Mutational analysis of a nanobody against an MJ1316 domain protein

The nanobody covered a surface made mostly of β-strands and their adjoining loops, where aliphatic and aromatic side chains lay among charged and polar ones. This surface belonged to the MJ1316 RNA cyclic group end recognition domain-containing protein from unclassified Candidatus Bathyarchaeota. All structures were predicted, and the binding outcomes were computed from them rather than measured.

Target sequence: MQTIDEYFKKIQEIIANSRIVASTKIEYTKVLEHEGYMQGTLTLIDGSELRILEYTSISRGKPTVLRYRFQWQTAEELIARWNNAPHHPEVESFPHHKHVKGEDKPKPSRVTSLISVLKEIEAEILSKG

Starting nanobody sequence: QVQLVESGGGLVQAGGSLRLSCTASGYTSGFVRMAWYRQAPGKERELVAAILLDGGPYYADSVKGRFTISRDNTKNTVSLQMDSLKPEDTAVYYCNAIYIGDDSFPAENFWGQGTQVTVSS

Folding the sequences together gives this model.
Amino acid sequence: MQTIDEYFKKIQEIIANSRIVASTKIEYTKVLEHEGYMQGTLTLIDGSELRILEYTSISRGKPTVLRYRFQWQTAEELIARWNNAPHHPEVESFPHHKHVKGEDKPKPSRVTSLISVLKEIEAEILSKG
Amino acid sequence: QVQLVESGGGLVQAGGSLRLSCTASGYTSGFVRMAWYRQAPGKERELVAAILLDGGPYYADSVKGRFTISRDNTKNTVSLQMDSLKPEDTAVYYCNAIYIGDDSFPAENFWGQGTQVTVSS
């Protein structure tokens, strides 16, 4: 993987093959040949919504997500939010952390990208079905 | 509400030097990329140099070795030291910054008003 356009194409393929994504509205922005960001909204099959922002750089064929925010919500309320802003040094996974509805403190998170957050949400949605 | 304020442009003879500076007002952190672009009359705007939050500097081939980009760790200020200037470097130079706030969507892309650099032969 050499370019941000190749990365965005991979993301689009993952979304198209996702078991839980019903529709999308995503803007892809190329900043450099190897760097860019995407932002927008995914509508999920349970009627919930995932709002996304991911800023990514490609180095030595490997994508590195530098900054992200993923917010999973219903029309009425937040379900969870994942972020890597460096404001919670107390969390084991720093800077990666998760905020869950009804909980005051951030939690550790293994999410680092849109790819990983979709896997986590898919597991959650399909376990209820 | 965020403003990028450029300074340091002017007229200089070929072989000379200039230092451009750009300060972002209104935010204290959250800029993931700060960059300089330039545009000569009748040409497309082109990237000159950039600094990522976690990455090293990037330079266009036409300026590599002559220009040095730096960022002040305590301020939202980016500078461009331009040495060995050539008439081909004559352009309006624009500061650019990409902001991703801690709790906000969407990402915000800011541009300065530009500062003229003129290199006479």

Residues were numbered sequentially along each chain, without an antibody numbering scheme. In the starting model, CDR3 of the binder placed Ile100 against target Leu53, Tyr55 and Arg67, and Phe105 against target Arg51, Ile52, Arg69 and Gln71, while its backbone formed hydrogen bonds with target Arg67 and Arg69. CDR1 and CDR2 reached a patch that included target Val31, Leu32, Glu35 and Leu66. In each round, a script mutated the parent sequence, meaning the best design up to that point, and the variant was compared with it.

In round 1, Asp103→Glu in CDR3 was predicted to be neutral. Both acids only grazed target Arg69, so the extra methylene brought no firm pairing with this nearby positive charge. The parent sequence was retained.

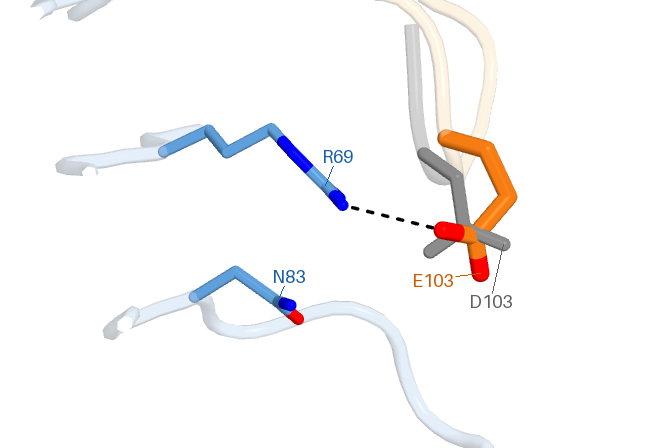
Binder Asp103→Glu is shown with target Arg69 and Asn83, with the old side chain in gray, the new one in orange and target residues in blue. Each close-up shows one of several predicted models, with close polar atoms joined by dashes; the discussion ignores those that don't recur across predictions.

Round 2 tested Ser104→Tyr in CDR3, and computed binding stayed about level. The serine backbone had hydrogen-bonded to target Arg69, whereas the tyrosine made only marginal contact. The backbone of binder Asp103 gained a bond to the same arginine, which may have offset the loss. The mutation was not kept.

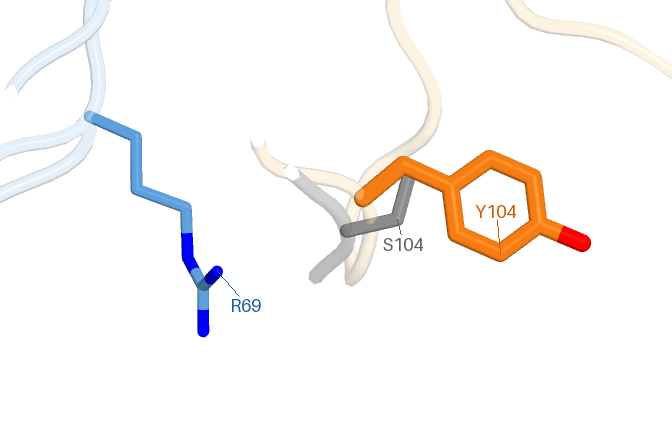
Binder Ser104→Tyr is shown beside target Arg69.

In round 3, Asp102→Tyr in CDR3 was predicted to bind about as well as the parent sequence. The aspartate had hydrogen-bonded to target His87 and, through its backbone, to target Arg69 and Asn83. Tyrosine kept the Arg69 bond, formed one to target Arg67, and lay against that arginine and the target loop from Ala85 to His87. Added packing apparently balanced the lost polar contacts, and the aspartate stayed.

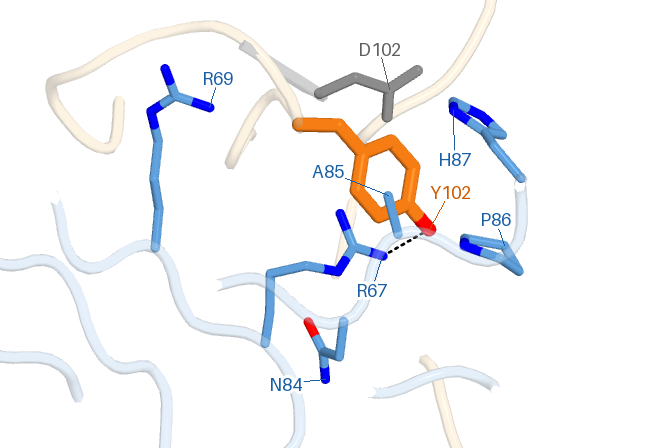
Binder Asp102→Tyr is shown with target Arg67, Arg69 and Asn84 through His87.

Round 4 introduced Leu52→Asn in CDR2, which was predicted to stabilize the complex. Leucine had rested against target Glu35 and Leu66. Asparagine preserved the Leu66 contact and hydrogen-bonded to Glu35, while binder Asp54 also settled against Leu66. An amide that can donate a hydrogen bond was probably a better neighbor for the carboxylate than a hydrocarbon. This variant became the parent sequence.

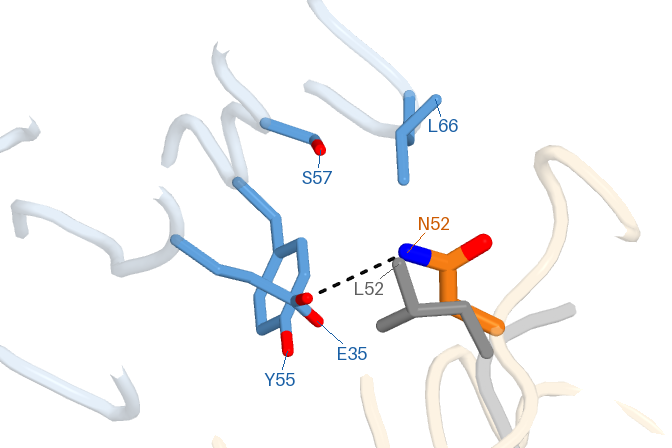
Binder Leu52→Asn is shown with target Glu35, Tyr55, Ser57 and Leu66.

In round 5, Ile100→Met in CDR3 left computed binding essentially unchanged. Methionine reproduced the packing of isoleucine against target Leu53, Tyr55 and Arg67, kept the backbone bond to Arg67, and also reached target Tyr37. The flexible nonpolar chain seemed to fit, but its longer reach brought no clear advantage and it was not adopted.

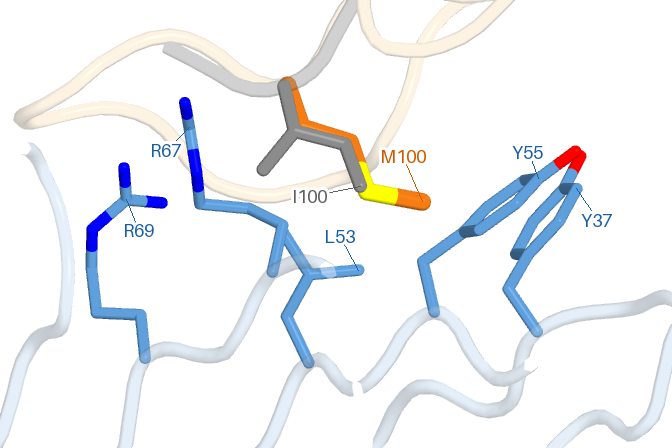
Binder Ile100→Met is shown with target Tyr37, Leu53, Tyr55, Arg67 and Arg69.

With Ile100→Gln in round 6, computed binding went down sharply. The backbone bond to target Arg67 survived, as did packing against that residue and target Leu53, but contact with target Tyr55 disappeared, and binder Phe105 lost target Gln71. Since the similarly sized methionine had been tolerated, placing a polar amide in this largely nonpolar site was a plausible cost. The variant was discarded.

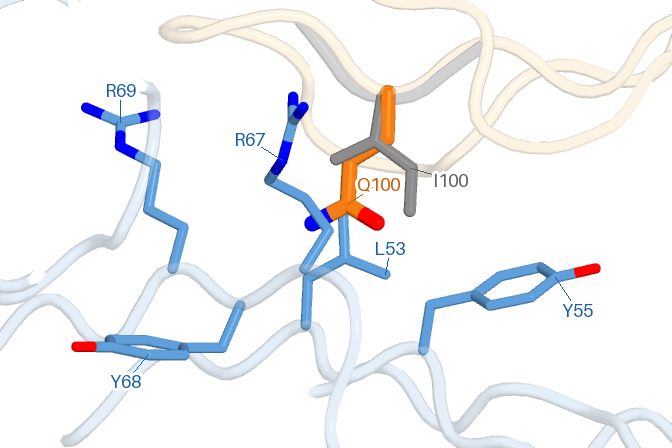
Binder Ile100→Gln is shown with target Leu53, Tyr55, Arg67, Tyr68 and Arg69.

Round 7 combined Leu53→Val/Ile98→Tyr/Ala107→Gly, and the variant was predicted to bind far worse. In CDR2, the valine met target Leu66, which the leucine had only brushed. In CDR3, the tyrosine exchanged target Val31 for target Tyr37, and the glycine lost both the alanine's packing against Tyr37 and its backbone bond to target Gln39. Binder Ile100 also parted from target Tyr55. A bulky ring and a more flexible backbone may have unsettled CDR3, but no mutation could be singled out, and none was kept.

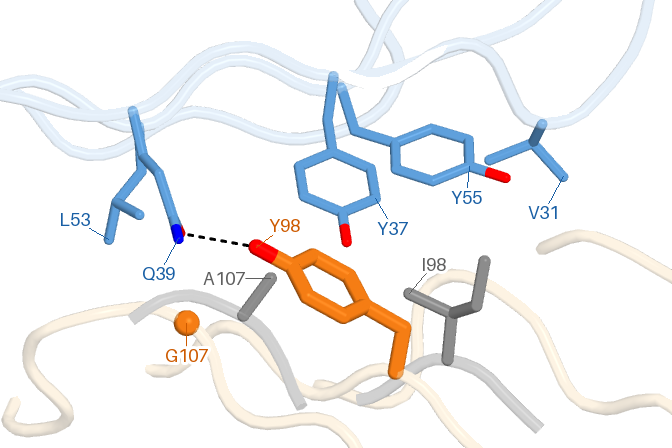
Binder Ile98→Tyr/Ala107→Gly is shown with target Val31, Tyr37, Gln39, Leu53 and Tyr55.

In round 8, Ile100→Leu was predicted to be strongly deleterious. Leucine touched target Leu53, Tyr55 and Arg67 and made the backbone bond just as isoleucine had, so the contacts did not explain the result. One possibility was that branching at the γ-carbon fitted less well than either the β-branch of isoleucine or the unbranched chain of methionine. Isoleucine remained in place.

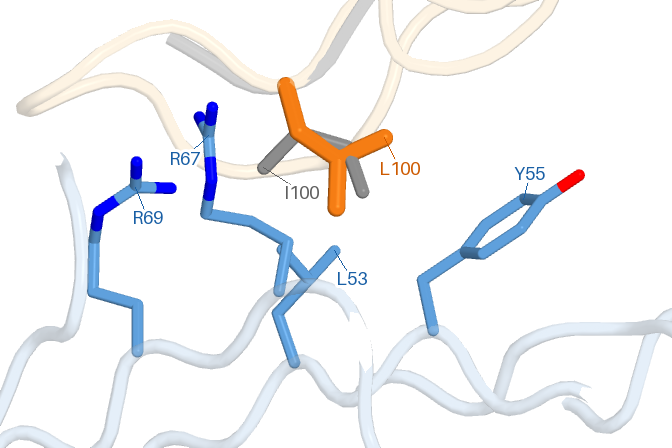
Binder Ile100→Leu is shown with target Leu53, Tyr55, Arg67 and Arg69.

Round 9 tested Arg33→Pro in CDR1, a change predicted to be neutral. The arginine had formed a salt bridge with target Glu35 in the starting model, but in the parent sequence it merely leaned on target Val31 and Tyr55. Proline retained the Tyr55 contact, while binder Val32 gained target Leu66 and binder Ile98 lost target Tyr55. The positive charge therefore seemed dispensable, although proline was not carried forward.

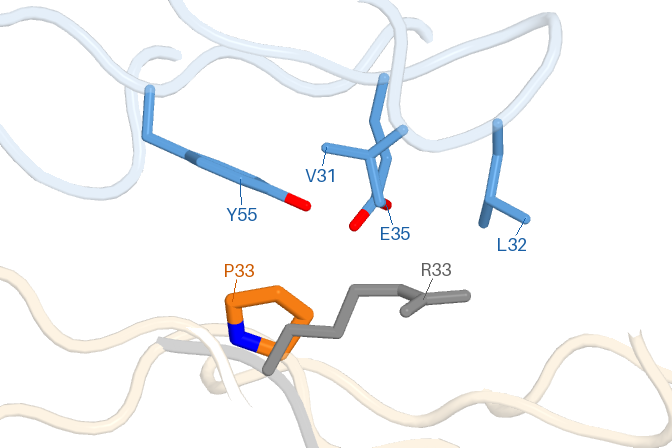
Binder Arg33→Pro is shown with target Val31, Leu32, Glu35 and Tyr55.

In round 10, Asp103→Lys had little effect on computed binding. Like aspartate, lysine scarcely reached target Arg69. Tolerance of both a longer acid and a reversed charge suggested that this side chain contributed little in these designs. The parent sequence was unchanged.

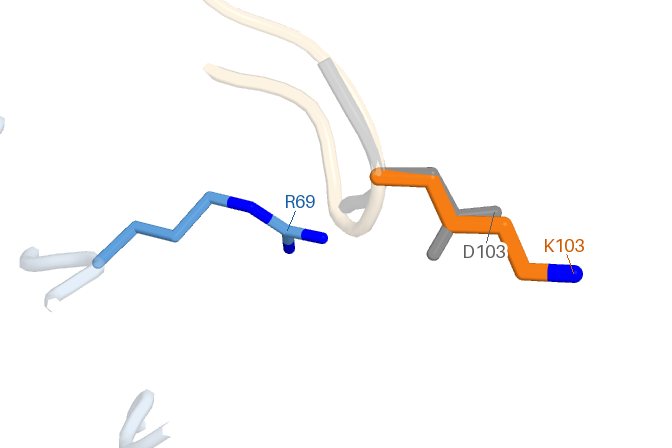
Binder Asp103→Lys is shown beside target Arg69.

Round 11 introduced Gly101→Asn/Phe105→Asn/Pro106→Leu in CDR3, a set predicted to destabilize the complex. The phenylalanine had spanned target Arg51, Ile52, Leu53, Arg69 and Gln71. Its smaller replacement hydrogen-bonded to Arg69 and the Ile52 backbone but packed only against Arg69. Binder position 101 lost its backbone bond to that arginine, and position 106 remained peripheral. Binder Ile100 and Asp102 also lost target Tyr55 and His87, respectively. The new polar bonds probably could not repay these losses, though the mutations were not tested separately. The set was dropped.

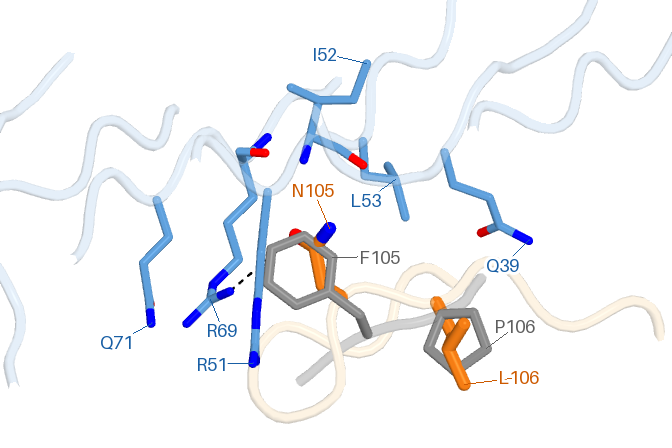
Binder Phe105→Asn/Pro106→Leu is shown with target Gln39, Arg51, Ile52, Leu53, Arg69 and Gln71.

With Ser29→Tyr in CDR1 in round 12, computed binding went up. Serine had made no lasting contact, whereas tyrosine lay against target Ala85, Pro86 and His87 and hydrogen-bonded to the histidine. Binder Gly101 also gained a backbone bond to target Arg67. The tyrosine of round 3 had reached the same loop at the expense of existing bonds, whereas this one replaced an idle residue, which may explain the difference. The mutation entered the parent sequence.

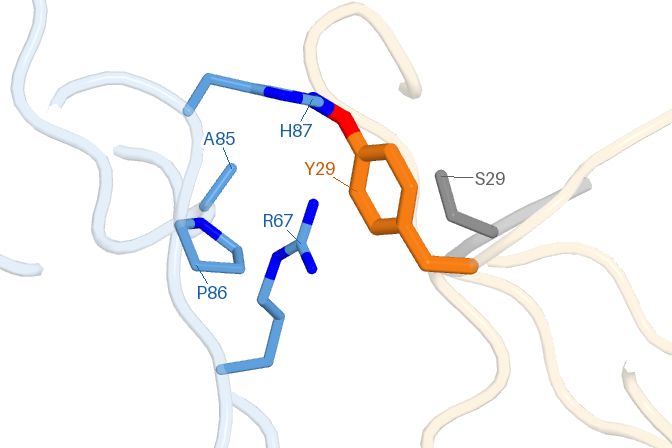
Binder Ser29→Tyr is shown with target Arg67, Ala85, Pro86 and His87.

In round 13, Arg33→His was predicted to be beneficial. Both side chains rested on target Val31, and the only new contact was between binder Ile98 and target Tyr37. A compact ring may have let neighboring residues settle more closely, but the contacts offered little explanation of why histidine helped when proline had not. Histidine was carried forward.

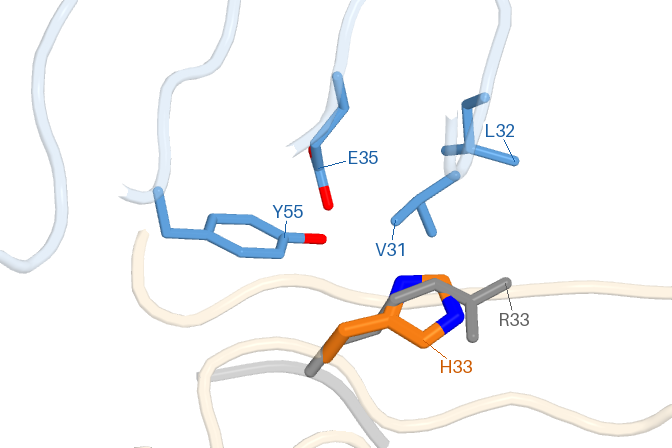
Binder Arg33→His is shown with target Val31, Leu32, Glu35 and Tyr55.

Round 14 combined Pro57→Thr/Pro106→Glu/Ala107→Pro, and the variant was predicted to bind better. Binder position 57, in CDR2, had no persistent target contact before or after. In CDR3, the glutamate hydrogen-bonded to target Gln39, which the former proline had only skimmed. The new proline gave up the alanine's backbone bond to Gln39 but covered target Leu53 as well as target Tyr37. Elsewhere, the backbone of binder Phe105 bonded to Gln39, binder His33 bonded to target Glu35, and binder Asp103 formed a salt bridge with target Arg69, although binder Ile98 lost Tyr37. Moving the proline by one position may have favorably reshaped CDR3, but the credit belonged to the whole set, which joined the parent sequence.

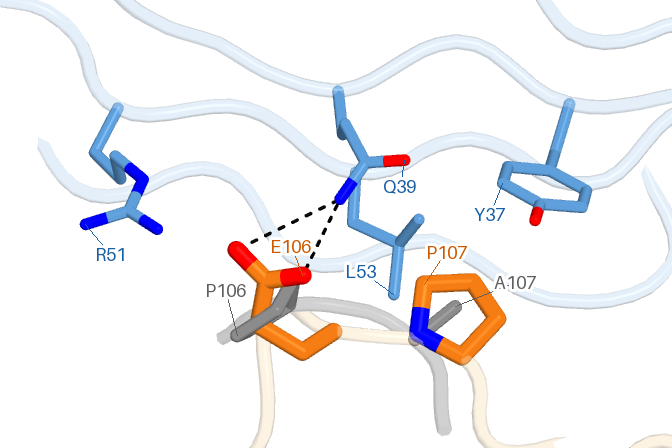
Binder Pro106→Glu/Ala107→Pro is shown with target Tyr37, Gln39, Arg51 and Leu53.

In round 15, Val32→Phe/Leu53→Ile/Ile98→Met, one mutation in each CDR, was predicted to be deleterious. The phenylalanine added target Leu66 to the valine's contacts, the methionine added target Tyr37 and Tyr55, and binder position 53 stayed at the margin. Binder Asp102 gained a salt bridge with target Arg67. However, binder Asn52 and Asp54 lost target Leu66, and binder Ile100 lost target Leu53. The bulkier or longer side chains may have displaced well-seated neighbors, though their individual effects were unresolved. The variant was set aside.

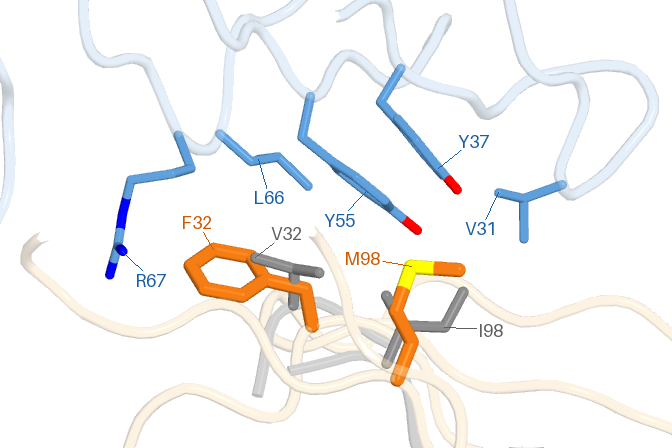
Binder Val32→Phe/Ile98→Met is shown with target Val31, Tyr37, Tyr55, Leu66 and Arg67.

The best design overall came from round 14 and carried Ser29→Tyr/Arg33→His/Leu52→Asn/Pro57→Thr/Pro106→Glu/Ala107→Pro. It was predicted to bind far better than the starting nanobody, and its interface was modelled with confidence.

Final nanobody sequence: QVQLVESGGGLVQAGGSLRLSCTASGYTYGFVHMAWYRQAPGKERELVAAINLDGGTYYADSVKGRFTISRDNTKNTVSLQMDSLKPEDTAVYYCNAIYIGDDSFEPENFWGQGTQVTVSS

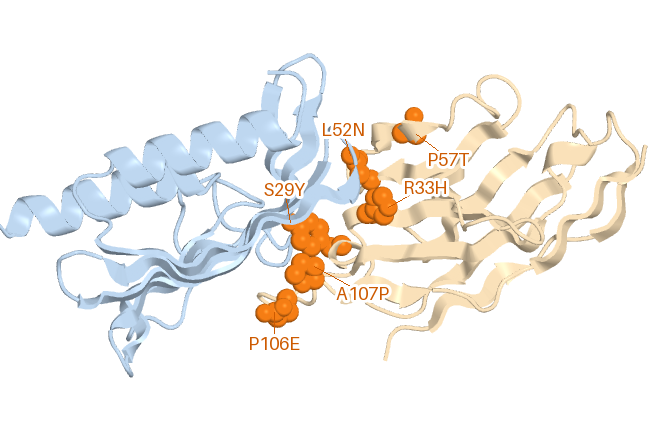
The whole final complex is shown with the target in pale blue, the binder in pale orange and the side chains that differ from the start as orange spheres.

Taken together, the predictions favored a binder whose CDR3 laid nonpolar side chains across the target strands and offered backbone hydrogen bonds to target Arg67 and Arg69. Binder position 100 called for isoleucine or methionine against target Leu53 and Tyr55, and the aromatic ring at binder position 105 covered the adjacent surface. Binder Glu106 and Pro107, favored as part of a set, engaged target Gln39 and Tyr37. Around this core, the models preferred a small hydrogen-bonding side chain at binder position 52 and histidine at 33, both facing target Glu35. They also favored tyrosine at binder position 29, which in the final model lay on target Pro86 while binder Tyr27 bonded to target His87. Binder positions 102 to 104 tolerated the substitutions tried without benefiting from them. The predictions argued against glutamine or leucine at binder position 100 and, less specifically, against combinations that removed the ring at 105, put glycine at 107, or placed longer or bulkier side chains at 32 and 98.